Nanobody design against a phage gp6-like head-tail connector protein

A tyrosine on a beta strand marks this site on the phage gp6-like head-tail connector protein from Sphingomonadaceae. Around it lie strands bearing both hydrophobic and polar side chains, and two small loops. All structures and binding effects described here are computed, and none has been measured.

Target sequence: MSFGKLKTALKGIINRKDLTDELAGDFINRAVTEMERILRVGSMEALLQATFDGTSNTITIPSAYMELIDMFTAEGTLEQVDKDRFFRECPEGRPRVFIKTGASWLLKPTPAAGVTVYVHHYAETPPLQVDTDESVWTRSGFNAALYAAAALAADYFQMEDQYVQRFQSKSDGYVVAIQNQDLGEKMSGPTRIGRPEYRGDY

Starting nanobody: QVQLVEYGGGSVQAGGYLRLSCVASGSISKIVRIGWYRQAPGKERELVASINSDGSTYYADSVKGRFTISRDNAKNTVYLQMNSLKPEDTAVYYCAAEEFSGGLTTYWGQGTQVTVSS

Backbone model:
């Protein structure tokens, strides 16, 4: 499935000549953005890698960033702390703690030269732009995105409230199905207690 | 599993050049970083250069401007171009790959000898 097929399906549902290809694409991308505000599923996971020169202790937060899962190095995980704890942390050894301030994470101790810090997080997926583009929203999320976009289009064209609510209810059902599938995949593996297994010594 | 094989080691005179290759095979879809390390006799293994899956690179101060790391994804190969070689660059060079799949795992190649004569 592709962005082009998602747009074609949306046009078929709304059945209006003034629902242009560009407008259909806009509704789909807005719908995806709205759904990604509330979803935290495997397809939204990203891994940022920052290799340090020994003098910097900051990582710029990516513009698509939504929510942190874990921060770690090959030697172990870092703990998010408050400002008081951060300032009192011992300045020697591997990076052990971080804080989020403004558009950055600050780490302490400062990572040694050559150390890579990994930031495992949820991020917005890239916007769909050309008809051949594919994402989770053109594959397993096709119907969730389709009906969320249909609700937006129906409201835009001032269709009867029953259609807007019906489309939104359909999308909500598919969103729940996506969430349940994601939970099932996470629970079918080994049970974990505490922090994720991002350390090499597990 | 990931297997790494280094190629391109050898002997050169000071001021010369070599290009090392690291060919990765096996389950390589989840490799997030590949690095070149070196170990001279009696010294600890040190990171020389690395390349992350997003294309970003790191170089140790001792090799900046002389060494270049690059990747050919079609061939699953990482290269280390070593220019202006010095006797101090003499070491066994190792390729290492980090895989992120539910945890972080490091794989090592067997190493290739680089000898730089004065």
């Amino acid at each position: 499935m592709s962005f082009g097929k998602l747009k074609t399906a949306l046009k078929g549902i709304i059945n209006r000549k003034d629902l242009t290809d560009e407008l259909a694409g806009d509704f789909i991308n807005r719908a995806v953005t709205e759904m990604e505000r509330i979803l935290r599923v495997g397809s939204m996971e990203a891994l940022l890698q920052a290799t340090f020169d020994g003098t910097s202790n900051t990582i710029t937060i990516p513009s698509a960033y939504m929510e942190l899962i874990d921060m770690f190095t090959a030697e172990g995980t870092l703990e998010q702390v408050d400002k008081d704890r951060f300032f009192r942390e011992c300045p020697e050894g591997r990076p052990r703690v971080f804080i989020k301030t403004g558009a950055s994470w600050l780490l302490k101790p400062t990572p040694a030269a050559g150390v890579t810090v990994y930031v495992h997080h949820y991020a917005e997926t890239p916007p769909l732009q050309v008809d051949t583009d594919e994402s989770v929203w053109t594959r397993s999320g096709f119907n969730a995105a389709l009906y969320a976009a249909a609700a937006l289009a129906a409201d835009y064209f001032q269709m009867e409230d029953q259609y807007v609510q019906r489309f939104q209810s359909k999308s909500d059902g598919y969103v729940v199905a996506i969430q349940n599938q994601d939970l099932g995949e996470k629970m079918s593996g080994p049970t974990r207690i505490g922090r994720p297994e991002y350390r090499g010594d597990y | 599993q990931v297997q790494l094989v280094e190629y391109g080691g050898g002997s050169v005179q000071a001021g010369g050049y070599l290009r090392l290759s690291c060919v990765a095979s096996g389950s390589i879809s989840k490799i997030v970083r590949i690095g070149w390390y070196r170990q001279a006799p009696g010294k600890e293994r040190e990171l020389v250069a690395s390349i992350n899956s997003d294309g970003s690179t790191y170089y140790a101060d001792s090799v900046k401007g002389r060494f270049t790391i690059s990747r050919d994804n079609a061939k699953n190969t990482v290269y280390l171009q070593m220019n202006s070689l010095k006797p101090e660059d003499t070491a066994v060079y190792y390729c290492a790959a980090e895989e992120f799949s539910g945890g972080l795992t490091t794989y090592w190649g067997q190493g290739t000898q680089v000898t730089v004569s004065s």

Numbering runs sequentially along each chain, with no antibody scheme. The tyrosine is target Y118, which the starting nanobody contacts through V32 in CDR1 and E98 and L104 in CDR3. Each round makes one mutation in the binder and compares it with the parent sequence, the best design up to that point.

Round 1. L104->N changes a CDR3 leucine that packs against target A74 and Y118. Predicted affinity falls sharply, and no reliable binding pose emerges. An amide is probably a poor partner for the methyl group and aromatic ring that leucine covers.

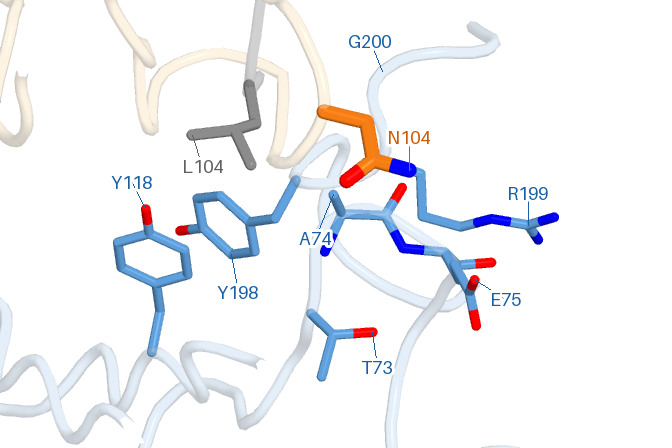
L104->N near target A74 and Y118, with the old side chain in gray, the new one in orange and target residues in blue. These views use one predicted model apiece and draw its polar contacts as dashes; some don't hold up in repeat predictions, and the text doesn't count them.

Round 2. F100->Q replaces the CDR3 ring that rests on target L47, F72 and H120. The mutation is predicted to impair binding severely, leaving the nanobody's placement uncertain. Glutamine likely lacks the broad nonpolar face this patch needs.

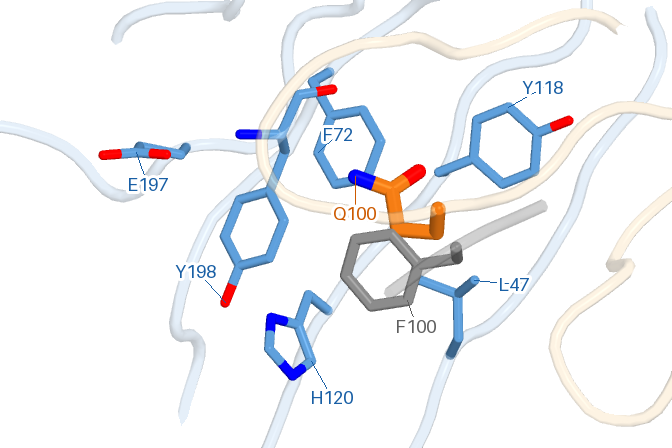
F100->Q beside target L47, F72 and H120.

Round 3. F100->R puts arginine in place of the same ring, opposite target L47, F72 and H120. Predicted affinity decreases steeply, with no dependable pose. Arginine can stack on aromatic rings, but burying its charge against a largely hydrophobic patch is presumably too costly.

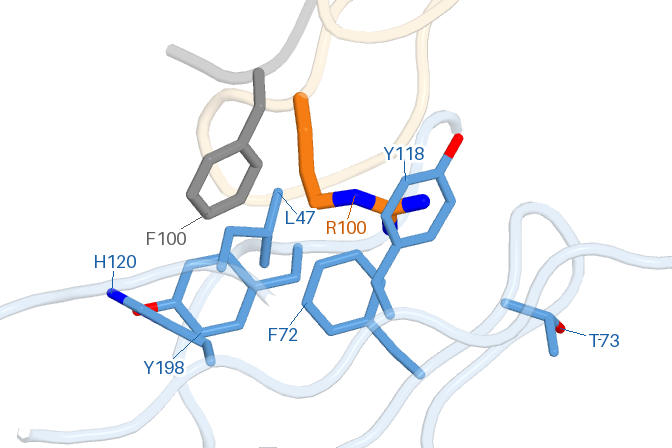
F100->R with target L47, F72, Y118 and H120.

Round 4. L104->E returns to the leucine lying on target A74 and Y118. Again predicted affinity falls a long way, and the complex cannot be modelled with confidence. Both the neutral and the charged polar substitutes do poorly, which suggests that this contact is hydrophobic.

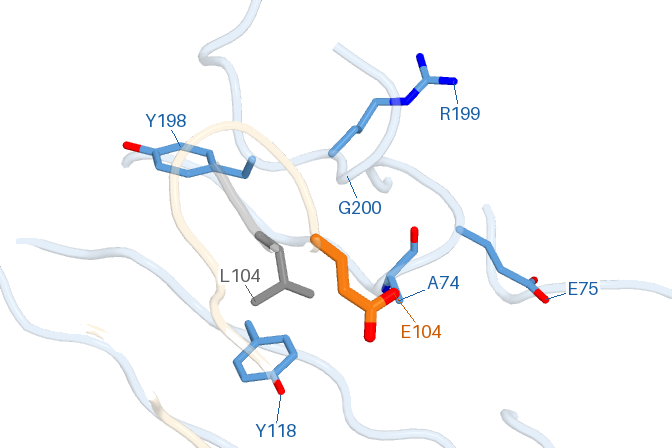
L104->E near target A74, E75 and Y118.

Round 5. G103->S adds a small side chain at a CDR3 position with no consistent target contact. Predicted affinity rises, and S103 joins the parent sequence. Serine makes no lasting contact either, so the interface does not explain the gain. It may restrict a loop that glycine leaves flexible.

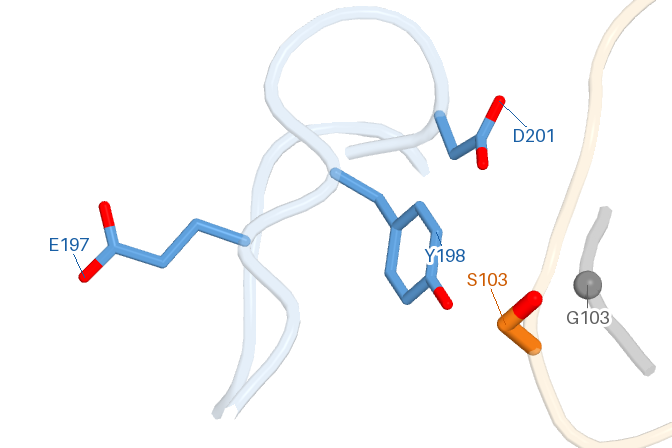
G103->S with target E197, Y198 and D201.

Round 6. Y58->V alters a CDR2 tyrosine that lies against target T51, A113 and G114. A large decrease in predicted affinity follows, and no convincing pose is found. Valine is probably too short to span this surface as a flat ring does.

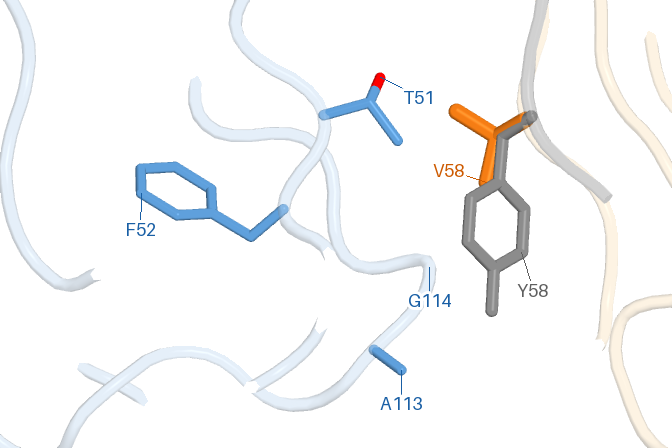
Y58->V opposite target T51, A113 and G114.

Round 7. Y58->F removes only the hydroxyl from the ring covering target T51, A113 and G114. This is predicted to improve binding, and F58 is carried forward. Phenylalanine keeps all three contacts, while binder R33 gains a hydrogen bond to the backbone of target G114. The ring seems to be the useful part, and losing the hydroxyl may let the neighboring groups settle closer.

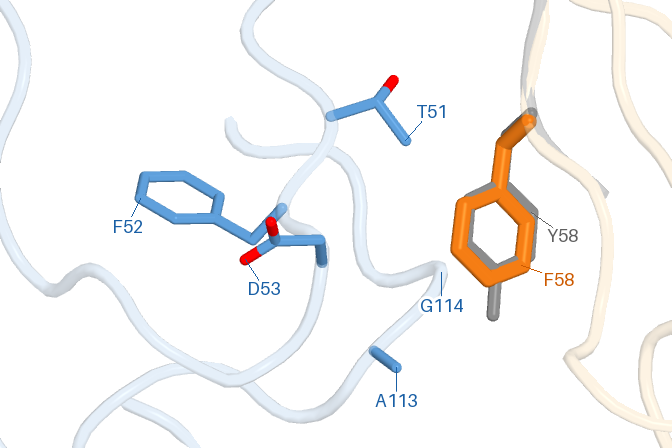
Y58->F with target T51, A113 and G114.

Round 8. F58->I swaps that ring, still on target T51, A113 and G114, for a branched aliphatic side chain. Predicted affinity falls heavily, and the pose becomes uncertain. Together with valine, this suggests that hydrophobicity is insufficient without a flat shape.

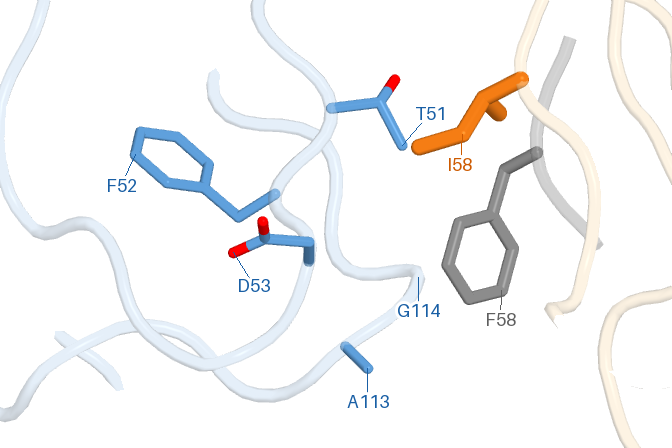
F58->I beside target T51, A113 and G114.

Round 9. E98->S shortens the CDR3 glutamate that hydrogen bonds to target Y118. Predicted affinity decreases greatly, and the model yields no trustworthy arrangement. Serine can form hydrogen bonds too, but it probably cannot reach the tyrosine.

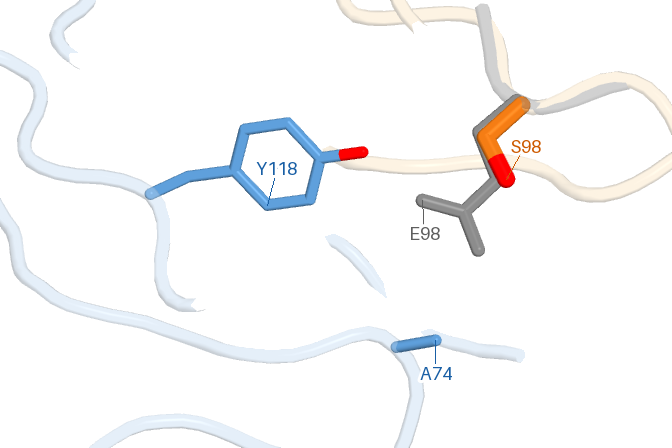
E98->S near target A74 and Y118.

Round 10. F100->A trims the side chain on target L47, F72 and H120 to a methyl group. The change is predicted to impair binding badly, and no firm pose remains. Since alanine adds neither charge nor polarity, losing the large ring is probably damaging in itself, and may account for much of the effect of glutamine and arginine.

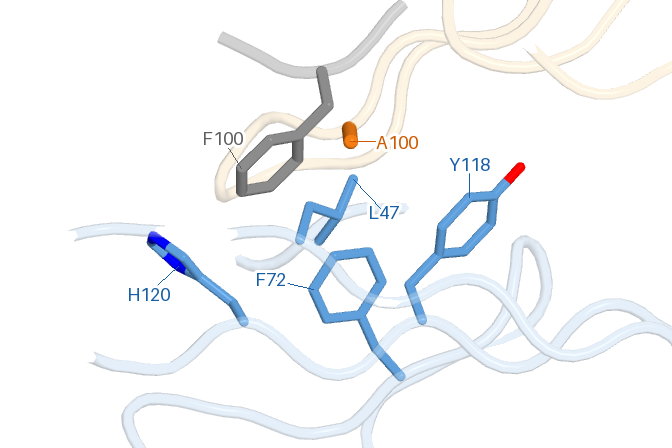
F100->A with target L47, F72 and H120.

Round 11. F58->N sets a small amide where the ring meets target T51, A113 and G114. Predicted affinity falls far below that of the parent sequence, without a credible pose. Although its amide is planar, asparagine is likely too small and polar to stand in for the ring.

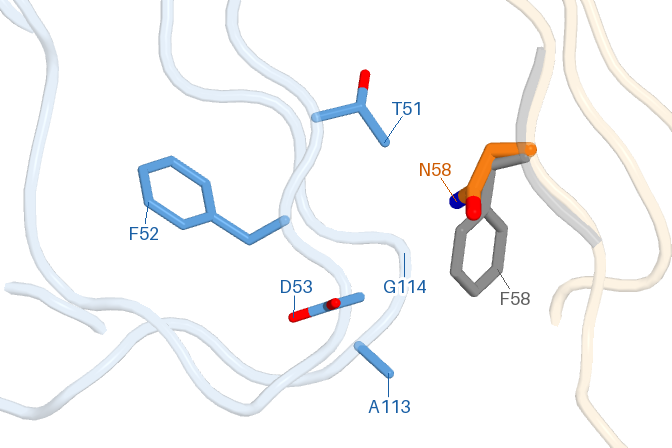
F58->N opposite target T51, A113 and G114.

Round 12. T106->V exchanges a hydroxyl for a methyl group at a CDR3 position with no regular target contact. Predicted affinity increases, so V106 enters the parent sequence. Valine only grazes target A74, too lightly to explain the result with any certainty. It may extend the nonpolar surface near binder L104 or help the loop hold its shape.

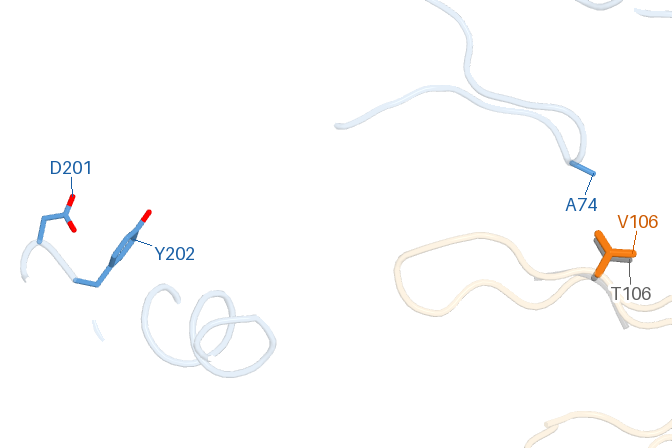
T106->V with target A74, D201 and Y202.

Round 13. E98->N replaces the hydrogen bond partner of target Y118 with a shorter, neutral side chain. Predicted affinity decreases markedly, and the nanobody has no well-defined placement. Asparagine and serine both give up length and charge, so either property could be what matters.

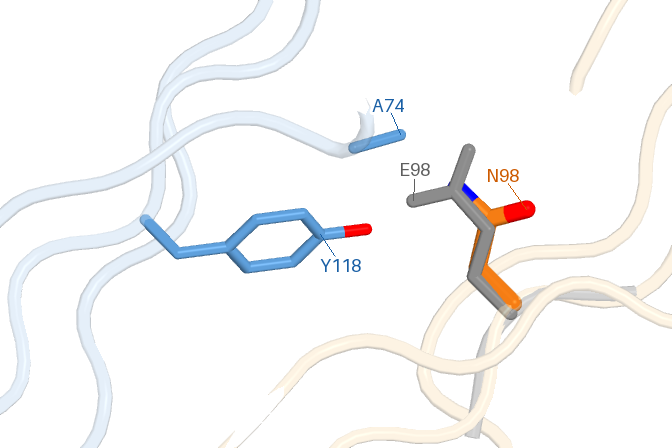
E98->N beside target A74 and Y118.

Round 14. R33->I changes the CDR1 arginine that packs on target T116 and hydrogen bonds to both T116 and the G114 backbone. The mutation is predicted to impair binding strongly, and no reliable pose results. Isoleucine has no side-chain donor for either bond, which is the likely cause.

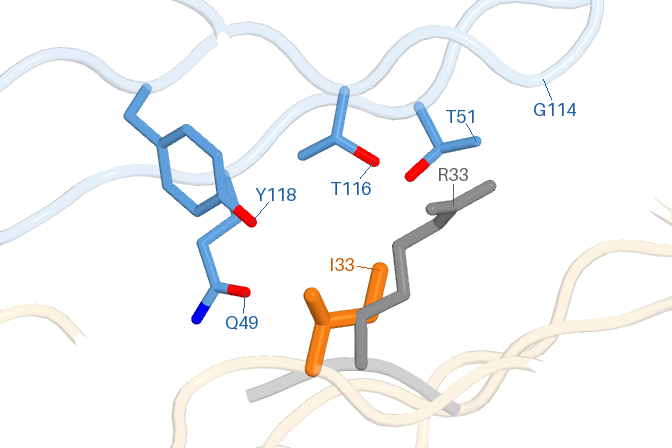
R33->I with target Q49, G114, T116 and Y118.

Round 15. V32->F enlarges a CDR1 residue whose side chain touches target Y118 and whose backbone hydrogen bonds to target Q49. Predicted affinity falls steeply, and the binding mode is left unresolved. A ring may be too bulky here, pushing the backbone away from its partner.

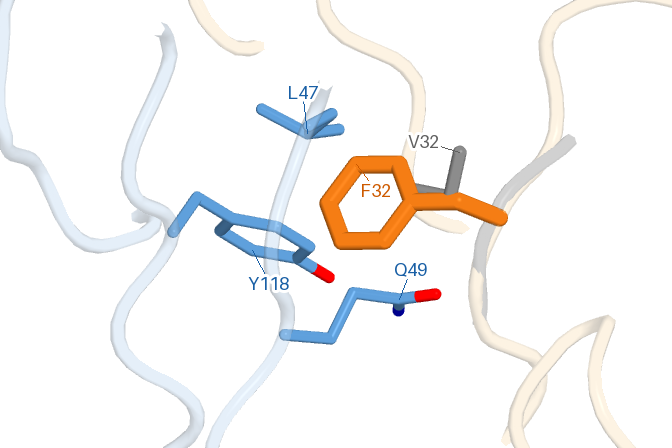
V32->F near target L47, Q49 and Y118.

Round 16. R33->L places leucine at the arginine that lies along target T116 and bonds to it and to the G114 backbone. Here too, predicted affinity decreases by a wide margin. Leucine still packs on T116 but makes neither hydrogen bond, and the nanobody shifts. Binder N52 loses its hydrogen bond to target T51, while binder E98 gains packing against target Y118. As with isoleucine, a nonpolar side chain apparently cannot replace the polar tip that helps position the nanobody.

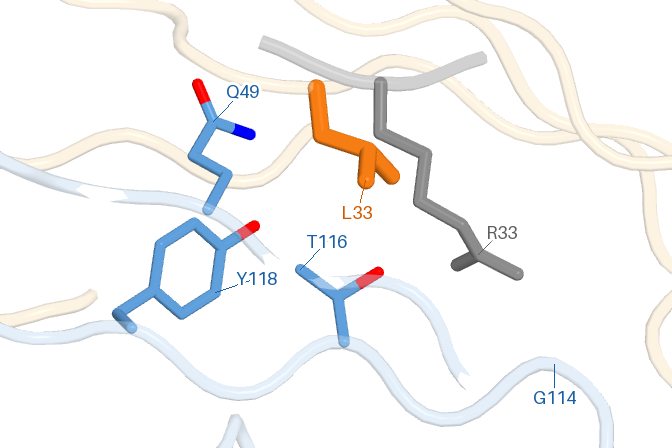
R33->L with target G114, T116 and Y118.

Round 17. F58->S leaves a small hydroxyl-bearing side chain where the ring packs against target T51, A113 and G114. Predicted affinity falls drastically, with no secure pose. Serine probably leaves this surface uncovered, in keeping with the other non-aromatic substitutions.

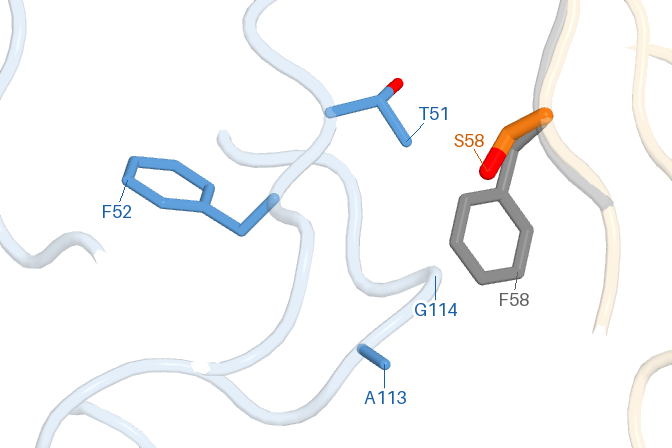
F58->S beside target T51, A113 and G114.

The best design overall is the one from round 12, carrying G103->S, Y58->F and T106->V. Its predicted affinity is far higher than that of the starting nanobody, although its modelled interface is only moderately confident.

Final nanobody: QVQLVEYGGGSVQAGGYLRLSCVASGSISKIVRIGWYRQAPGKERELVASINSDGSTFYADSVKGRFTISRDNAKNTVYLQMNSLKPEDTAVYYCAAEEFSGSLTVYWGQGTQVTVSS

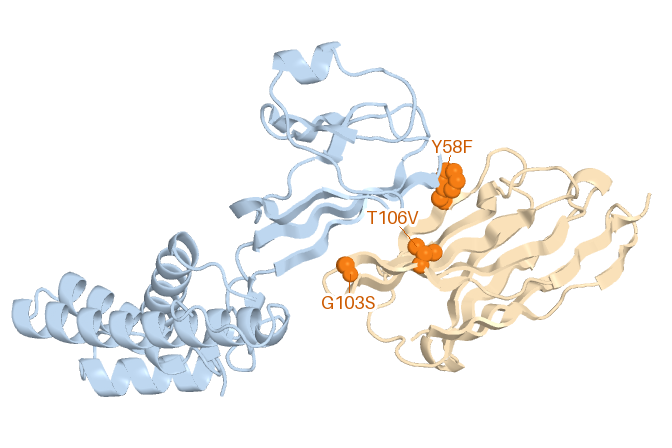
The whole final complex, with the target in pale blue, the binder in pale orange and the side chains that differ from the start as orange spheres.

Against this target, the predictions favor three nonpolar contacts. Binder position 100 needs a large ring over target L47, F72 and H120. Position 58 needs an aromatic side chain across target T51, A113 and G114, with phenylalanine preferred to tyrosine. Position 104 does best with leucine, which in the final design touches target F72, A74 and Y118.

The predictions also favor long polar side chains that reach specific partners: binder R33 for target T116 and the G114 backbone, and binder E98 for target Y118. Position 32 suits a compact residue such as valine, with its backbone bonded to target Q49. Binder N52 and S53 add hydrogen bonds to target T51 and Q49 respectively, and framework L47 of the binder packs on target G114, but these three positions are untested. Serine at binder 103 and valine at 106 are favored despite little or no direct contact.

The changes to avoid, according to the predictions, are non-aromatic residues at binder 58 or 100, polar residues at 104, aliphatic residues at 33, short neutral residues at 98 and a bulky ring at 32.